Mutating a nanobody against a PilZ domain protein

The starting design is a nanobody that sits across the β-strands of a PilZ domain-containing protein from Alphaproteobacteria, touching it with all three CDR loops.

Target sequence: MRPCVNFGSNLAYSEIRREGREDVYYRARAFGPDAKQLNFIIVNISPHGLMARCDDAFETGARIRVVLPHAGTVVADVRWALGGRIGCQFERAIDLASYYELISTMVKAK

Starting nanobody: DVQLVESGGGLVHPGGSLRLSCAASGRTFSINAMGWFRQAPGKDREFVAAILWSDGGAYYADSVQGRFTISRDNDKNSVYLQMNSLKPEDTAVYYCAALLSFRSPIDLKYYDYWGRGTQVTVSS

Residues are numbered sequentially along each chain, without an antibody numbering scheme. All structures and binding effects here come from computation, and none has been measured.

In CDR3, the nanobody's Phe102 lies against target residues Asn44 to Ser46 and Gly49 to Met51. Its Arg103 is next to the target's Arg79, while Ser104 and Pro105 rest on Trp80 and Ile106 on Leu82. In CDR2, Leu52 meets the target's Met51, Trp80 and Arg85, Asp55 forms salt bridges with Arg53 and Arg85, and Tyr59 leans on Leu82. CDR1 reaches the target's Glu19, Arg21 and Asn44.

Each round mutates the incumbent, the best design so far, and is compared with it. Mutations always refer to the nanobody.

What does p.Ser30Tyr do in CDR1?

Result: The variant is predicted to bind worse. Serine only grazes the target's Arg21, and tyrosine extends that light contact to Arg18 and Gly20 without forming a firm interaction. The contacts do not explain the loss. The starting design remains the incumbent.

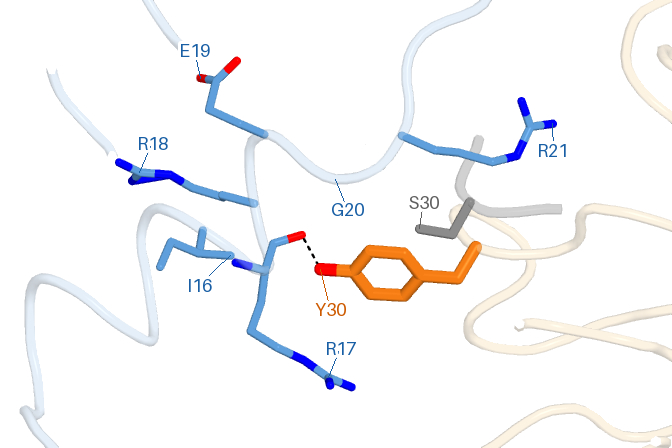
Position 30 with p.Ser30Tyr near target Arg18, Gly20 and Arg21, showing the old side chain in gray, the new one in orange and target residues in blue. The close-ups each come from a single predicted structure, whose polar contacts are dashed; some don't hold up in repeat predictions, and the text doesn't count them.

How does the design respond to p.Asp55Tyr in CDR2 with p.Phe102Arg and p.Pro105Val in CDR3?

Result: The predicted effect is strongly negative, and the set is dropped. The variant cannot be placed reliably, so its contacts are unknown. It gives up the acid that pairs with the target's Arg53 and Arg85, the ring against Met51 and the proline on Trp80. Any of these losses could matter.

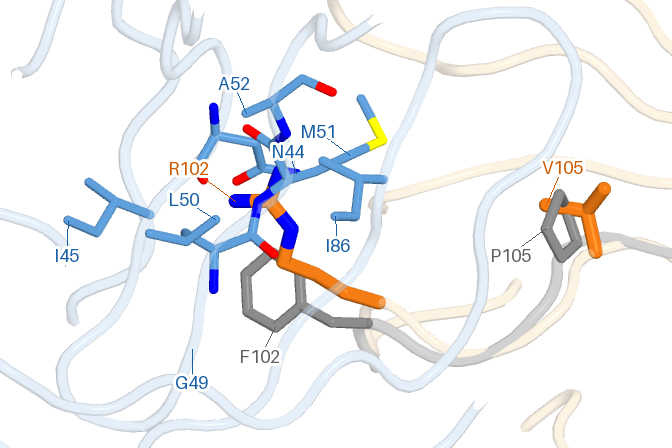
The p.Phe102Arg and p.Pro105Val mutations laid onto the earlier design's pose, near target Asn44, Gly49, Leu50 and Met51.

What follows from p.Ile31Pro in CDR1?

Result: Predicted binding is improved, and this variant becomes the incumbent. The backbone hydrogen bond from Ile31 to the target's Arg21 gives way to a light touch, while neighboring Ser30 gains a hydrogen bond to that arginine. Proline restricts the backbone, so it may hold the loop in a useful shape.

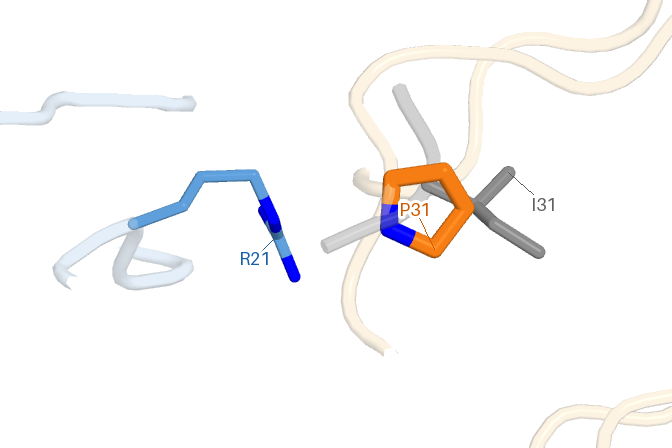
The p.Ile31Pro mutation beside target Arg21.

What if p.Pro31Ile and p.Asn32Tyr in CDR1 are combined with p.Leu100Lys in CDR3?

Result: The calculation strongly disfavors the combination, so Pro31 stays. Tyr32 trades asparagine's hydrogen bond to the target's Asn44 for contact with Arg21, Met51 and Trp80, and the backbone of Lys100 bonds to Arg21. The pose shifts, separating the nanobody's Leu52 from Trp80 and breaking Ser30's bond to Arg21. The new ring may crowd the interface, but its effect cannot be separated from the others.

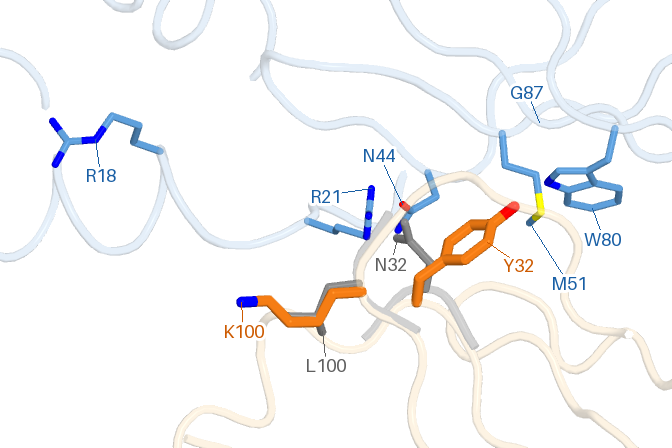
The p.Asn32Tyr and p.Leu100Lys mutations with target Arg18, Arg21, Asn44, Met51 and Trp80.

How do p.Asn32Gln, p.Ser54Trp and p.Phe102Asp, one in each CDR, fare together?

Result: This variant is predicted to bind much worse and is set aside. Gln32 keeps the hydrogen bond to the target's Asn44, and Trp54 rests against Val43 where serine touched Asn44. Asp102 gains a salt bridge to Arg21 but abandons phenylalanine's broad contact with the strands. The pose moves, and Leu52 again loses the target's Trp80. A salt bridge may be poor compensation for a buried ring, though no single mutation is isolated here.

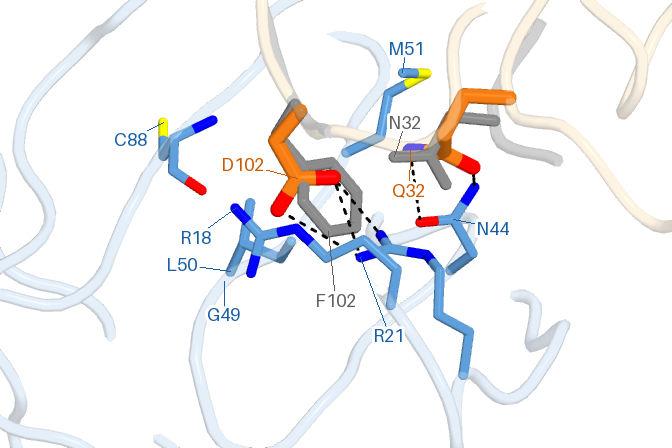
The p.Phe102Asp and p.Asn32Gln mutations among target Arg21, Asn44, Gly49, Leu50 and Met51.

What does p.Phe102Tyr change in CDR3?

Result: It is favored by the calculation and joins Pro31 in the incumbent. The ring still lies against the target's Asn44, Gly49, Leu50 and Met51, and the backbone bond to Trp80 survives. Tyr102 adds hydrogen bonds to Arg21, Asn44 and the backbone of Ser46 and Gly49. Elsewhere, the nanobody's Ser54 gains bonds to Asp23 and Asn44, and the Leu100 backbone gains one to Arg21, although Ser30's side chain loses its own. The site appears to suit a ring with a polar tip.

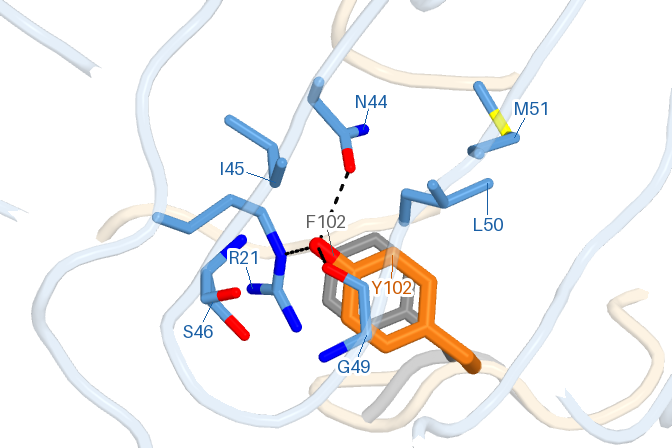
The p.Phe102Tyr mutation with target Arg21, Asn44, Ser46, Gly49 and Met51.

Does p.Ile106Thr in CDR3 make a difference?

Result: Predicted binding is essentially unchanged, and Ile106 is retained. Isoleucine nestles against the target's Leu82, whereas the smaller, more polar threonine only brushes it. This hydrophobic contact seems to contribute little.

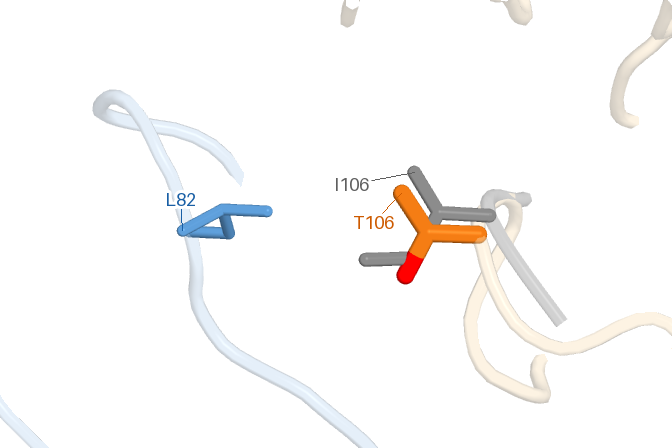
The p.Ile106Thr mutation beside target Leu82.

What about p.Phe29Met in CDR1?

Result: The predicted effect is neutral, so the incumbent stands. Phe29 touched the target's Glu19 in the starting design but by now has no lasting contact, and methionine just skims Glu19. There is probably little at stake in this swap.

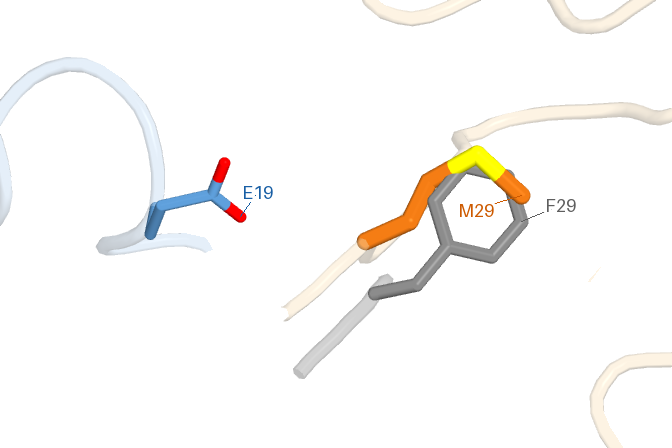
The p.Phe29Met mutation near target Glu19.

How does p.Ser30Trp fare in CDR1?

Result: The variant is predicted to bind about as well, and is not adopted. The pose shifts, but serine and tryptophan both hydrogen bond to the target's Arg21 through the backbone, which needs no particular side chain. Neither aromatic residue tried here offers a gain.

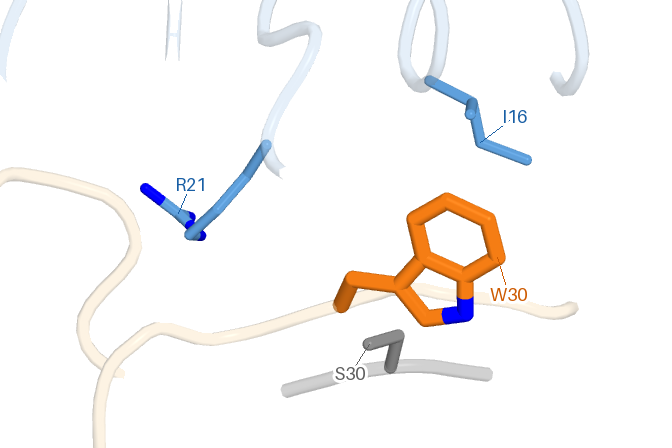
The p.Ser30Trp mutation near target Ile16 and Arg21.

What happens with p.Tyr102Arg in CDR3?

Result: Predicted binding is sharply reduced, and Tyr102 stays. No dependable placement emerges for the variant. Arginine can donate hydrogen bonds, but it replaces the ring that covers the target's Leu50 and Met51 and would bring a positive charge near Arg21. Together with the phenylalanine and tyrosine results, this suggests a need for an uncharged aromatic residue.

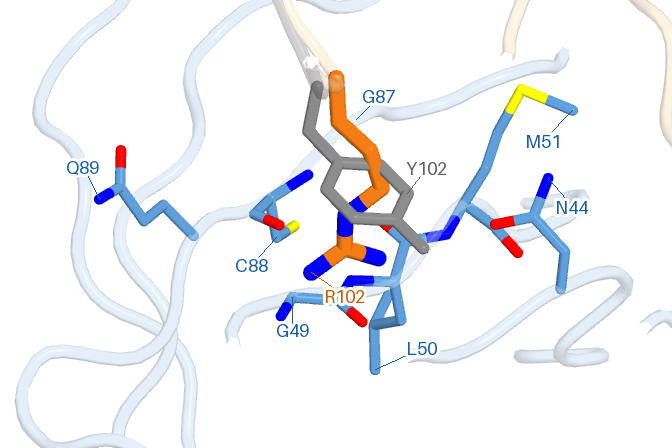
The p.Tyr102Arg mutation laid onto the earlier design's pose, near target Asn44, Gly49, Met51 and Cys88.

What is the effect of p.Leu52Ile in CDR2?

Result: The calculation disfavors it heavily, and Leu52 is kept. Leucine touches the target's Met51, Trp80 and Arg85, while isoleucine holds only Met51. The nanobody's Ser54 also loses its bonds to Asp23 and Asn44, although Asn32 gains one to Arg21. Isoleucine has the same mass but branches closer to the backbone, so shape probably matters here as well as hydrophobicity.

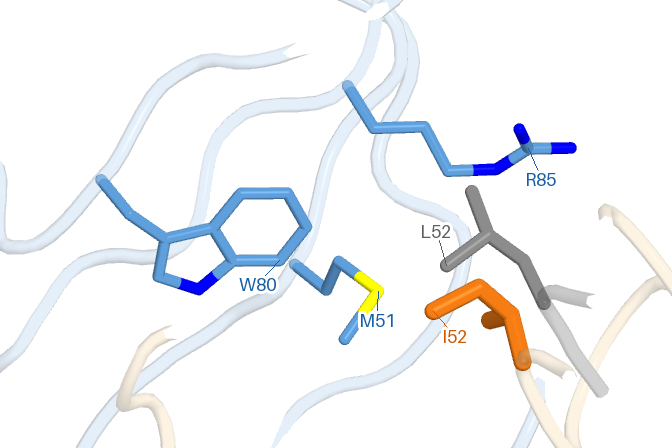
The p.Leu52Ile mutation with target Met51, Trp80 and Arg85.

What does p.Thr28Lys bring to CDR1?

Result: Predicted binding stays about level, and the mutation is left out. Threonine lightly touches the target's Glu19. Lysine could in principle pair with that acid, but it makes no persistent contact with the target.

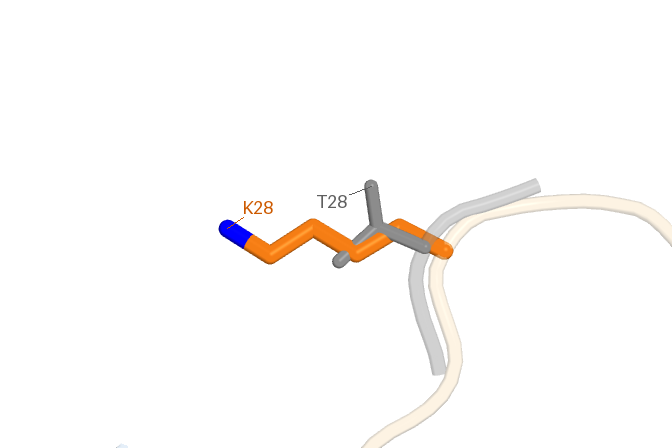
The p.Thr28Lys mutation, with no target residue close enough to be drawn.

How does p.Tyr59Gln play out in CDR2?

Result: The predicted effect is large and negative, leaving the incumbent in place. Tyrosine lies against the target's Leu82 and hydrogen bonds to its backbone. The glutamine variant has no trustworthy pose to inspect, but a flexible polar side chain is plausibly a poor cover for leucine.

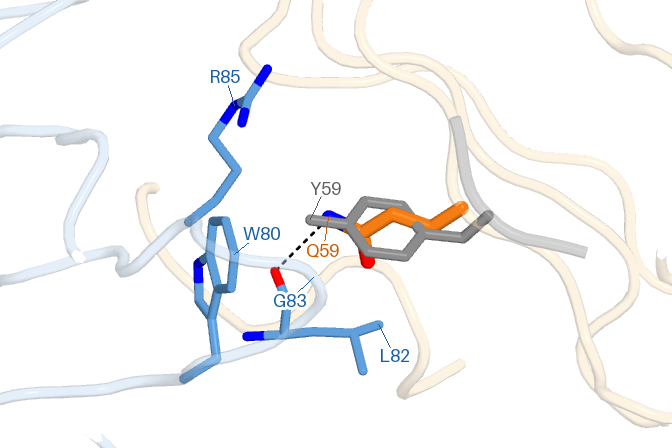
The p.Tyr59Gln mutation near target Trp80, Leu82, Gly83 and Arg85.

What comes of p.Phe29Met, p.Tyr59Leu and p.Arg103Glu, spread over the three CDRs?

Result: The variant is predicted to bind better, and all three mutations enter the incumbent. Glu103 replaces a positive charge beside the target's Arg79 with a salt bridge, keeping the backbone bond to Trp80. Leu59 gives up tyrosine's hydrogen bond but stays against Leu82, which suggests that nonpolar contact is what glutamine lacked. Tyr102 gains contact with Arg21 and loses its bond to Ser46. Met29 has no stable contact and was neutral alone. The charge reversal is an appealing explanation, but it is not tested apart from Leu59.

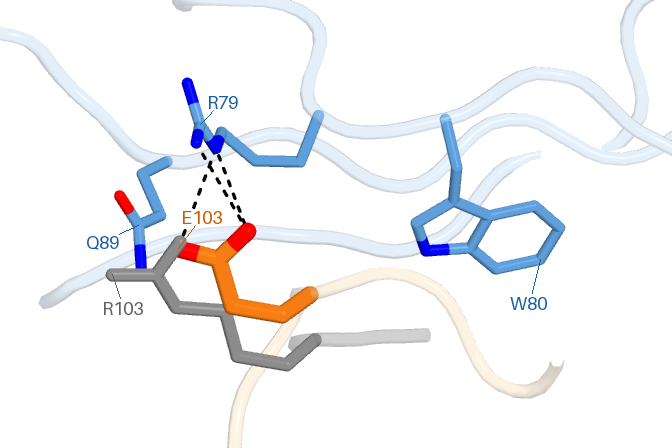
The p.Arg103Glu mutation with target Arg79, Trp80 and Gln89.

What does p.Ser54Tyr do in CDR2?

Result: Predicted binding is greatly reduced, so Ser54 remains. Serine hydrogen bonds to the target's Asp23 and Asn44. Tyrosine loses those bonds, instead lying against Val43, Met51 and Arg85 and bonding to Arg85. The nanobody's Asn32 lets go of Asn44, and Tyr102 moves toward Ser46, losing its Gly49 bond and close contact with Arg21. Bulk here seems to disturb the polar network, consistent with the earlier variant containing Trp54.

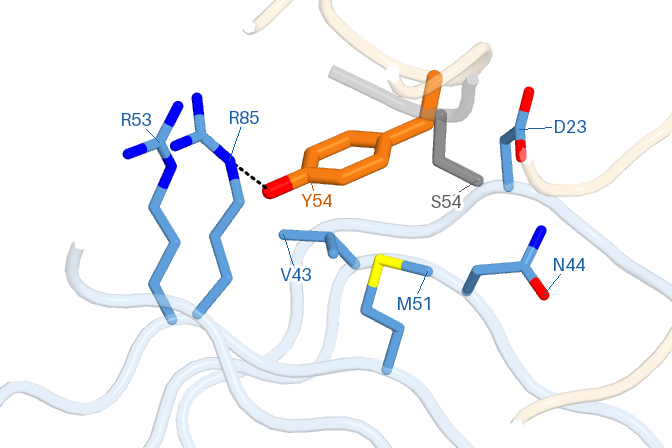
The p.Ser54Tyr mutation among target Asp23, Val43, Asn44, Met51 and Arg85.

How does the design take p.Gly57Asp in CDR2 with p.Ser101Asp and p.Ser104Pro in CDR3?

Result: The set is strongly disfavored by the calculation and is discarded. Asp57 forms a salt bridge with the target's Arg85, which glycine only grazed. Asp101 brushes Arg21 and Gln89, and Pro104 rests on Trp80 as serine did. Meanwhile, close contact is lost between Leu59 and the target's Leu82, Tyr102 and Arg21, and Glu103 and Arg79. Removing a glycine or adding a proline could reshape the loops, but the cause is unresolved.

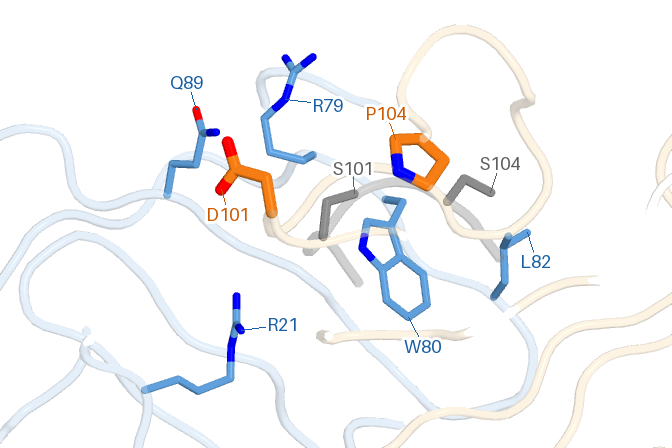
The p.Ser101Asp and p.Ser104Pro mutations near target Arg21, Arg79, Trp80 and Gln89.

The best design overall carries p.Phe29Met, p.Ile31Pro, p.Tyr59Leu, p.Phe102Tyr and p.Arg103Glu. It is predicted to bind much better than the start, and its interface is modelled with confidence.

Final nanobody: DVQLVESGGGLVHPGGSLRLSCAASGRTMSPNAMGWFRQAPGKDREFVAAILWSDGGALYADSVQGRFTISRDNDKNSVYLQMNSLKPEDTAVYYCAALLSYESPIDLKYYDYWGRGTQVTVSS

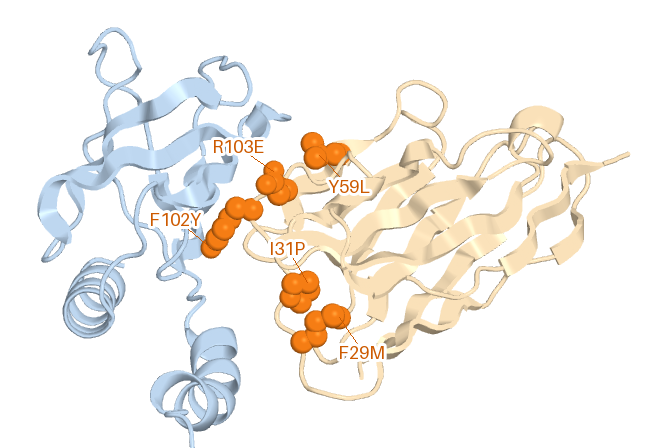
The whole final complex, with the target in pale blue, the nanobody in pale orange and the side chains that differ from the start as orange spheres.

For this target, the predictions favor an aromatic residue at nanobody position 102, with tyrosine the best of those tried. It covers the target's Gly49 to Met51 while hydrogen bonding to Asn44 and the Gly49 backbone. They also favor leucine at 52 against Met51, Trp80 and Arg85, a small polar serine at 54 for Asp23 and Asn44, and tyrosine or leucine at 59 over Leu82. Proline is preferred to isoleucine at 31.

The best design also keeps Asn32 bonded to the target's Asn44 and Ser104 and Pro105 against Trp80. It meets Arg53 and Arg85 with Asp55, and Arg79 with Glu103, although none of these positions is tested alone. Nanobody positions 28, 29 and 106 tolerate the substitutions tried, and aromatics at 30 bring no benefit.

The calculations argue against charge at 102, β-branching at 52, large rings at 54 and glutamine at 59. Even on this arginine-rich surface, variants that gain a salt bridge while losing established close contacts are predicted to bind worse.